Engineer: The target is an inositol monophosphatase family protein: MVYDPNHRELFHALRSHGAWLNDAPIRPHPATTVKEGVMGVGTSHRVTPADFLPFLQALLSDGGMFIRNGSGALMSAWAAAGRLIGYYEPHMNPWDALPGLVLMREAGGVSNDFLAQEGIQRGNPLLLASQTLYPQLKKMIPQPLH

The starting minibinder is: GPRYRAEETPDGRVNIYIGATNSILKSFPDRAEARYQLELARMVAGDDESLNEIIRALEEVLRQ

A model of the two together, with the target as the first chain:
Amino acid sequence: MVYDPNHRELFHALRSHGAWLNDAPIRPHPATTVKEGVMGVGTSHRVTPADFLPFLQALLSDGGMFIRNGSGALMSAWAAAGRLIGYYEPHMNPWDALPGLVLMREAGGVSNDFLAQEGIQRGNPLLLASQTLYPQLKKMIPQPLH
Amino acid sequence: GPRYRAEETPDGRVNIYIGATNSILKSFPDRAEARYQLELARMVAGDDESLNEIIRALEEVLRQ
């Protein structure tokens, strides 16, 4: 669950029962190209420019836009709700990534295999998107993504 | 011994420790947050051995 007290919005999911914003079901953004919405992005002190700037360059070159609001959990929930076309962070701790990962999967979207490569101990990149946009966004990522 | 263990502290936090060390993998502020993360972990763990061990450790400390 992810709660935004400023807007009184509760994003929640149950296994095999879908994802919800308060009482309404949510789905990923219906866009078929990155031009049709805004990508959420996150960074941390563990992220180098080489891991991140090529992604932004590719996204902007394809006509996309991005925002960074400082809350990866909230932007992940917005992606699952179809307010953003996706969410990318080059490295996340697992305990920060799990809520958004569950929300996106239950909303009918896609996530990378966050647990691969000892993800629970080391963290991993996180990419969240619709089934349609996920392959397009994955190609823009300059680091290995499992 | 198990690779992960969980304990509730006297002040009500729930901690996950790495093996026989006192290194904390994660400290949750209370049982409610730990239970929330346990539910998320169950949804994503699949066959991941490390996360399933953590799940079992949290289940033991949160049993009521």

Analyst: All structures and outcomes here are computed predictions, unconfirmed by experiment.

Engineer: The first design swaps L40→I and V44→E in the binder's first helix. L40 touches target L98, P99 and V102, and V44 touches target L101. How well does it bind afterward?

Analyst: Probably far less well. No reliable placement emerges. Burying glutamate against leucine may be costly, but the swaps aren't separated.

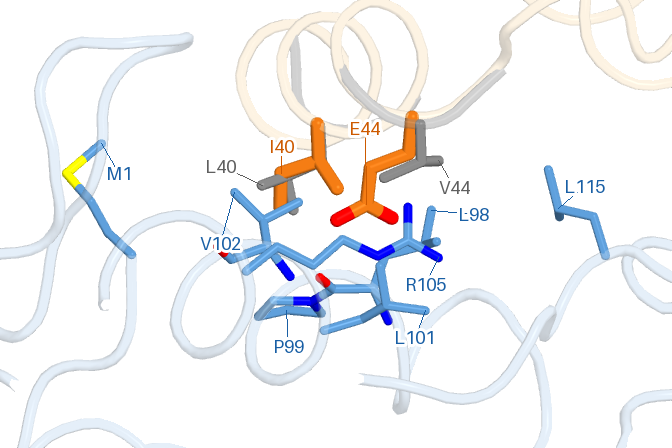
L40→I and V44→E overlaid on the earlier pose, with old side chains gray, new ones orange, and target residues, including L98, P99, L101 and V102, blue. Only one of the repeated predictions is pictured each time, with dashes for its possible hydrogen bonds; a bond that most other predictions lack is treated as absent in the text.

Engineer: Binder F28, on the third strand, rests against target W95. Does F28→I strengthen, weaken or preserve binding?

Analyst: Weakens it greatly, by this estimate, leaving the pose uncertain. A flat ring probably fits tryptophan better than branched isoleucine does.

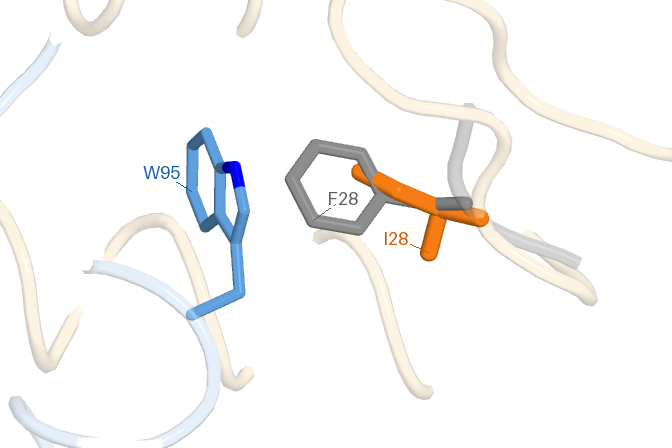
F28→I beside target W95.

Engineer: Nearby binder K26 also touches target W95. Is K26→S a weaker or stronger partner?

Analyst: Weaker, the prediction suggests, with no dependable pose. Serine may be too short to reach the ring, and it lacks lysine's charge.

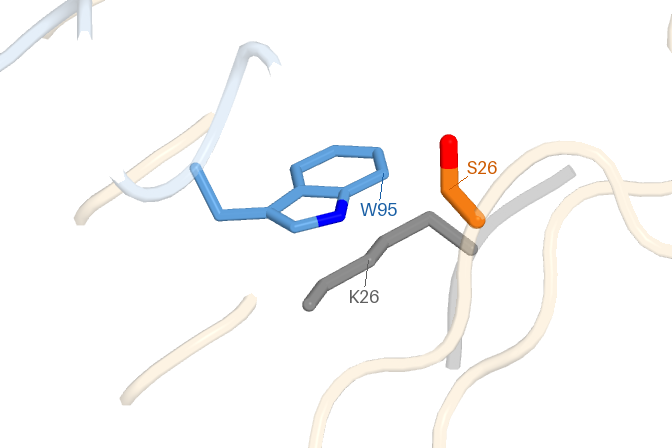
K26→S beside target W95.

Engineer: Binder Y36, in the first helix, touches target M1 and hydrogen-bonds to its backbone. With Y36→F, plus K26→N beside target W95, does the binder hold on differently?

Analyst: Yes, it is predicted to lose much of its hold, and its placement is unclear. Losing the hydroxyl, the lysine or both could be responsible.

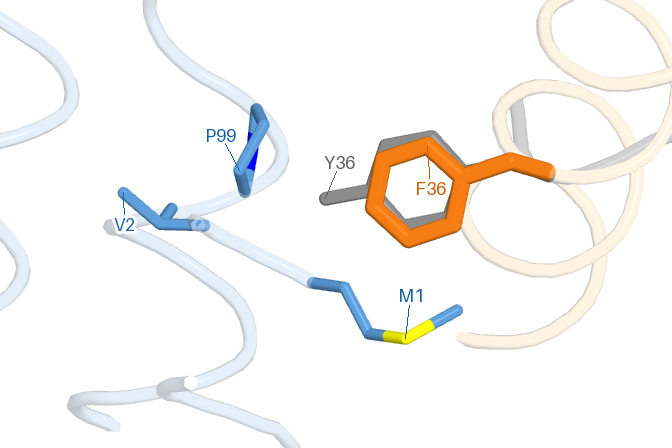
Y36→F near target M1, V2 and P99.

Engineer: Binder S50, in the second helix, hydrogen-bonds to target Q121. Where does S50→A stand against the running best?

Analyst: Behind it in predicted binding, without a trustworthy pose. Alanine cannot make that bond, though this may not be the cause.

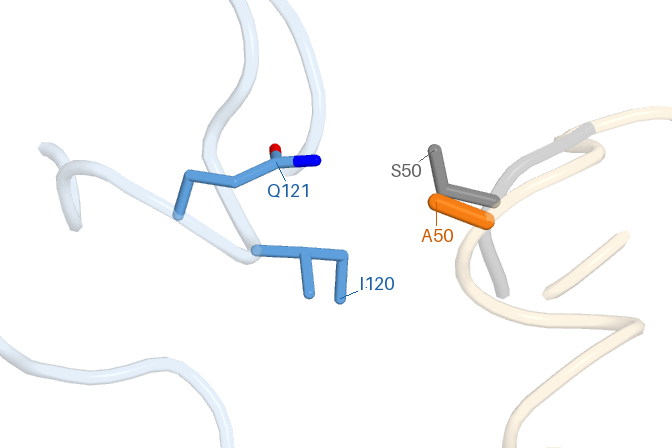
S50→A near target I120 and Q121.

Engineer: Binder E53, in the same helix, has no lasting target contact. How does E53→D look for binding?

Analyst: Promising: predicted binding improves, making this the running best. D53 makes no lasting contact either. Binder Y4 now leans on target Q121, while S50 loses its bond there, so that bond seems dispensable. These contacts don't clearly explain the gain.

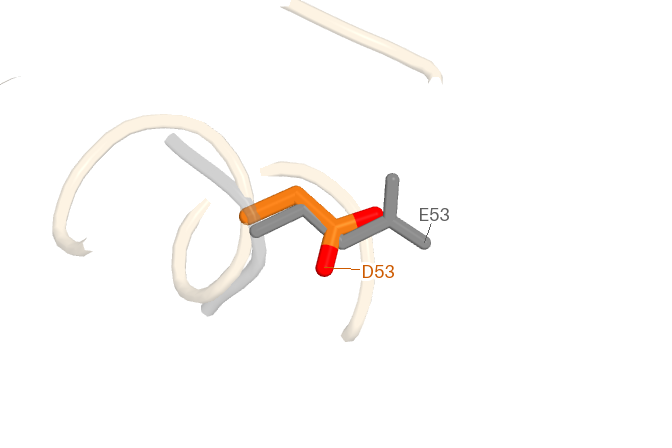
E53→D, with no target residue close enough to show.

Engineer: Keeping D53, how well does it bind after Y36→Q replaces the tyrosine against target M1?

Analyst: Probably far less well, with no settled placement. Glutamine can hydrogen-bond, but may be a poor substitute for the ring's broad surface.

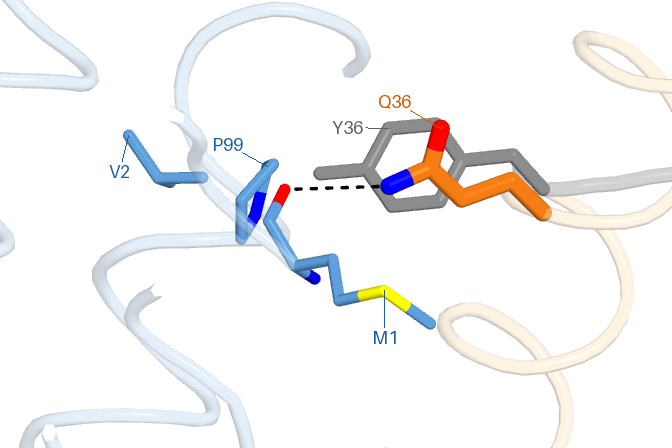
Y36→Q near target M1, V2 and P99.

Engineer: Suppose Y36→Q comes with L40→D, changing the binder's contacts with target M1 and with L98, P99 and V102. What is your best estimate for binding?

Analyst: It weakens greatly against the running best, by this estimate. Binder Q36 touches target M1, while D40 bonds to that residue's backbone and touches target V102. Binder L25 and I54 reach target W95, but Y4 stops leaning on Q121. Since Y36→Q is damaging alone, aspartate need not be to blame.

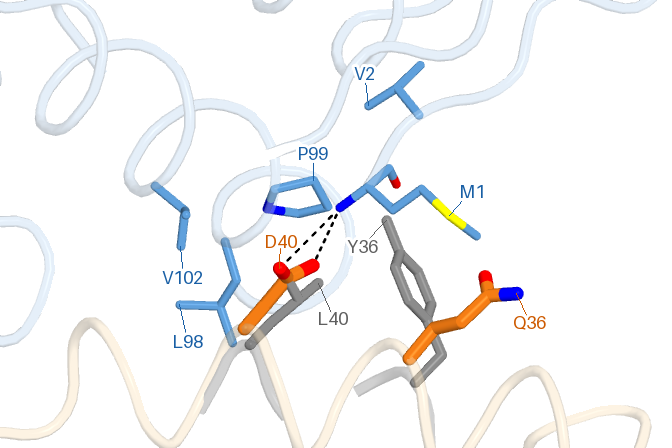
Y36→Q and L40→D near target M1, L98, P99 and V102.

Engineer: Binder I16, on the second strand, contacts target W95. Is I16→T a weaker or stronger partner?

Analyst: Much weaker, it appears from the prediction, and the pose is unresolved. Smaller, polar threonine probably covers tryptophan poorly.

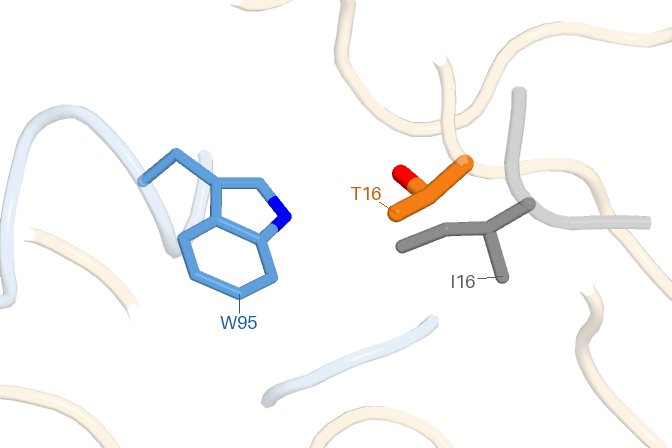
I16→T beside target W95.

Engineer: If we swap I16→L at that same contact, does the hold change?

Analyst: Not really; it is predicted to be about the same, so I16 stays. Leucine still meets target W95, suggesting that a similarly sized hydrophobic side chain suffices.

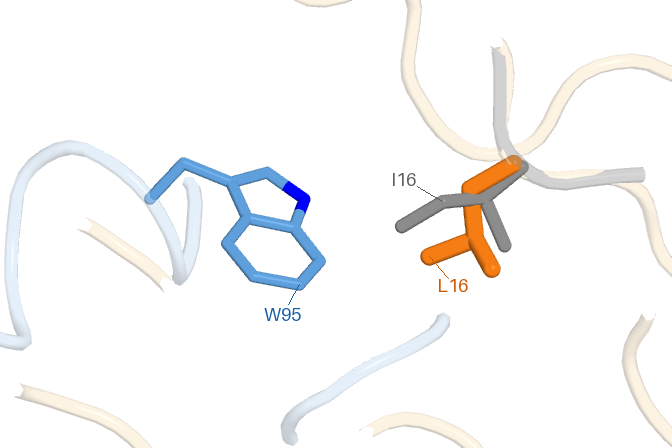
I16→L beside target W95.

Engineer: Binder M43, in the first helix, touches target L14, R15 and V102, while K26 lies against target W95. Where does K26→W with M43→E stand?

Analyst: Far behind the running best in computed binding. Binder E43 forms salt bridges with target R15 and R105 but leaves L14. Binder W26 touches target W95, while I16 loses it. Disturbed packing may outweigh the charge pairing, though neither swap is isolated.

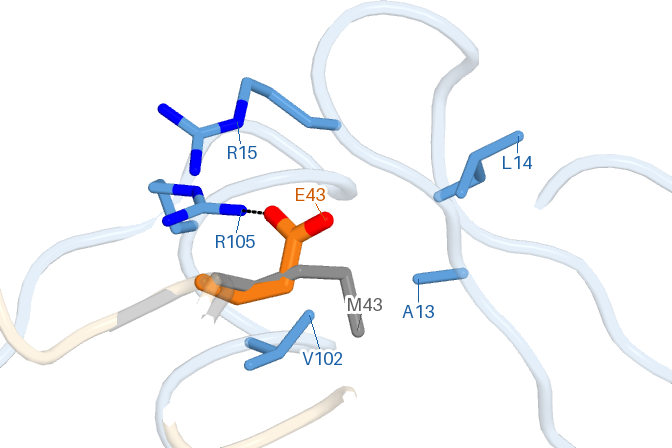
M43→E among target L14, R15, V102 and R105.

Engineer: How does K26→E alone look, at the binder's contact with target W95?

Analyst: Poor; predicted binding deteriorates sharply. E26 still touches the ring, though binder Y4 no longer rests against target Q121. Every design replacing this lysine falls behind, so its long, positively charged side chain may matter.

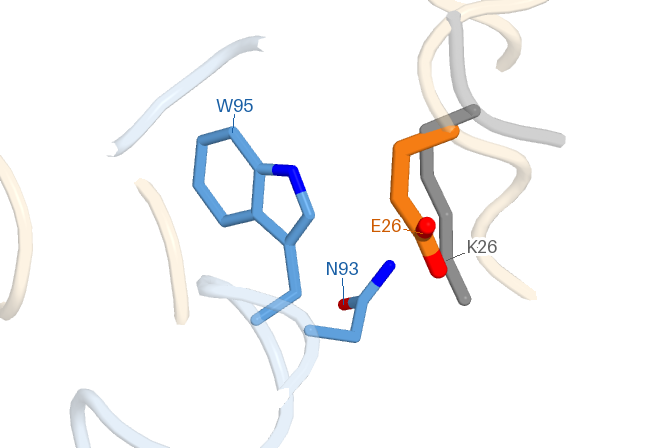
K26→E near target N93 and W95.

Engineer: Binder Q37, in the first helix, touches target W95 and bonds to its backbone, and L40 covers target L98, P99 and V102. After Q37→M with L40→D, how well does it bind?

Analyst: Probably better, and both swaps join the running best. M37 spans target W95, L98 and P99, while D40 bonds to target M1's backbone and touches V102. Binder L25 and I54 gain contact with target W95 as I16 loses it, and binder Y36 loses its hydrogen bond. Methionine may take over leucine's hydrophobic role while aspartate supplies the bond, but neither earns credit alone.

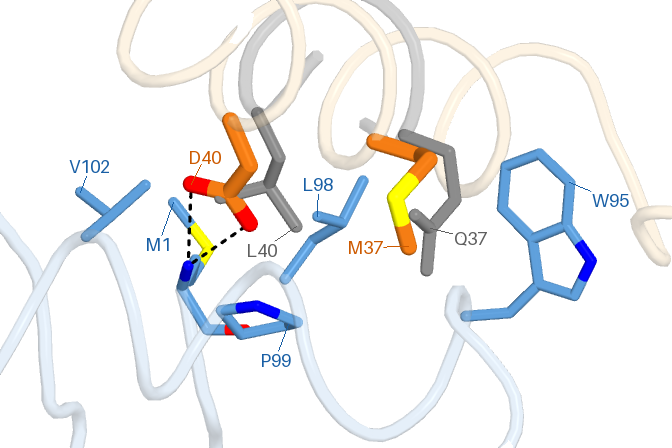
Q37→M and L40→D among target M1, W95, L98, P99 and V102.

Engineer: Binder L51, in the second helix, now nestles against target L98, L115 and I120. Is L51→I a weaker or stronger partner?

Analyst: Weaker, as modelled. I51 keeps target L115 and I120 but loses L98, which binder V44 picks up. Branching nearer the backbone probably fits this spot less well.

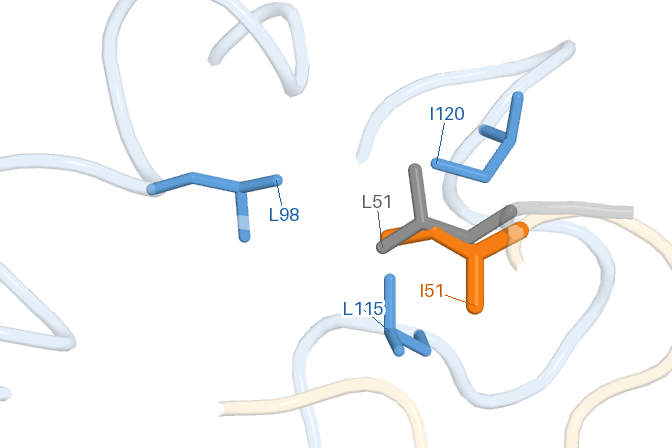
L51→I near target L98, L115 and I120.

Engineer: Binder G19 sits in a loop without persistent target contact. Does G19→V change the hold?

Analyst: Not really; expected binding is about the same, and the running best stands. Valine doesn't engage the target either, which may be why.

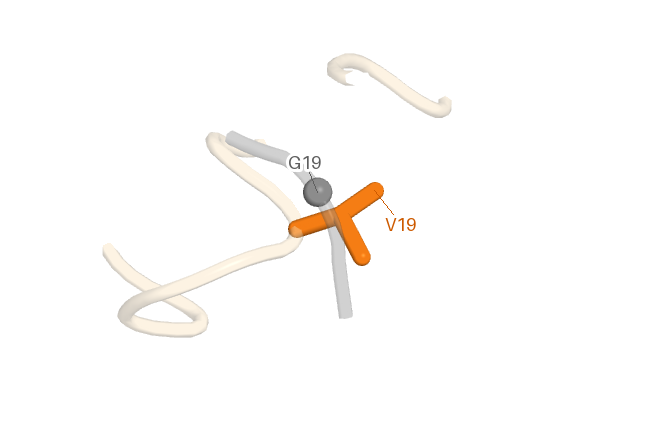
G19→V, with no target residue near enough to draw.

Engineer: Where does G19→V with D53→I stand, given that neither old residue consistently touches the target?

Analyst: Ahead of the running best in predicted binding, so both are kept. Neither new residue makes lasting contact. Elsewhere, binder R3 forms a salt bridge with target E118, I16 regains target W95 and I18 meets target Q121, while L51 loses target L98. G19→V alone changes little, pointing to D53→I or the combination, presumably acting indirectly.

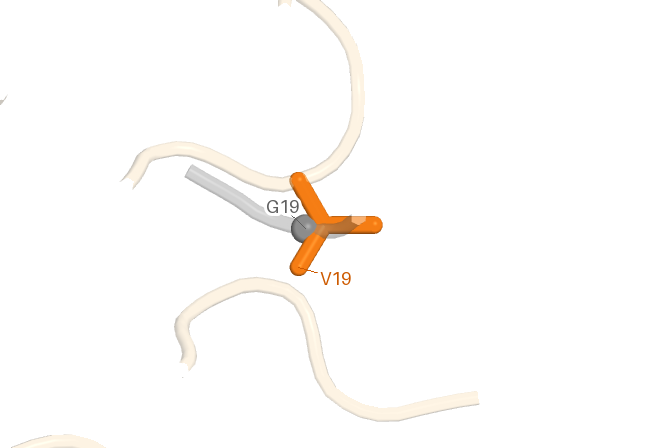
G19→V in the paired swap, with no target residue within drawing range.

Engineer: Which design is best overall?

Analyst: The one carrying G19→V, Q37→M, L40→D and E53→I, predicted to bind far better than the start, with a confidently modelled interface: GPRYRAEETPDGRVNIYIVATNSILKSFPDRAEARYMLEDARMVAGDDESLNIIIRALEEVLRQ

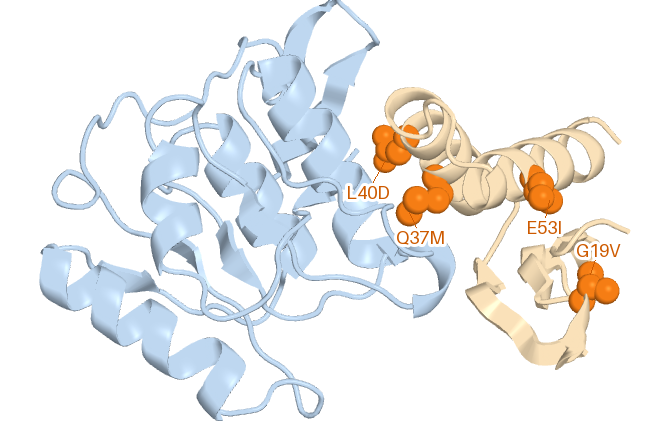
The final complex, with the target pale blue, the binder pale orange and side chains differing from the start as orange spheres.

Engineer: What does this target want from a binder?

Analyst: The predictions favor surrounding target W95 with an aromatic ring at binder position 28, isoleucine or leucine at 16, and lysine at 26. They favor hydrophobic cover nearby: binder M37 on target L98 and P99, M43 and V44 around target V102, and leucine at 51 against target L115 and I120.

At target M1, they favor binder Y36 and, when paired with M37, a backbone hydrogen bond from D40. Binder R3, Y4 and S50 add polar links to target E118 and Q121, and binder position 53 seems to matter without direct contact.

They argue against shrinking the side chains around target W95, putting negative charge at binder 26, or removing the rings at binder 28 and 36. Glutamate at binder 43 or 44 is also suspect, though each appears only alongside another swap. New salt bridges alone don't guarantee better predicted binding.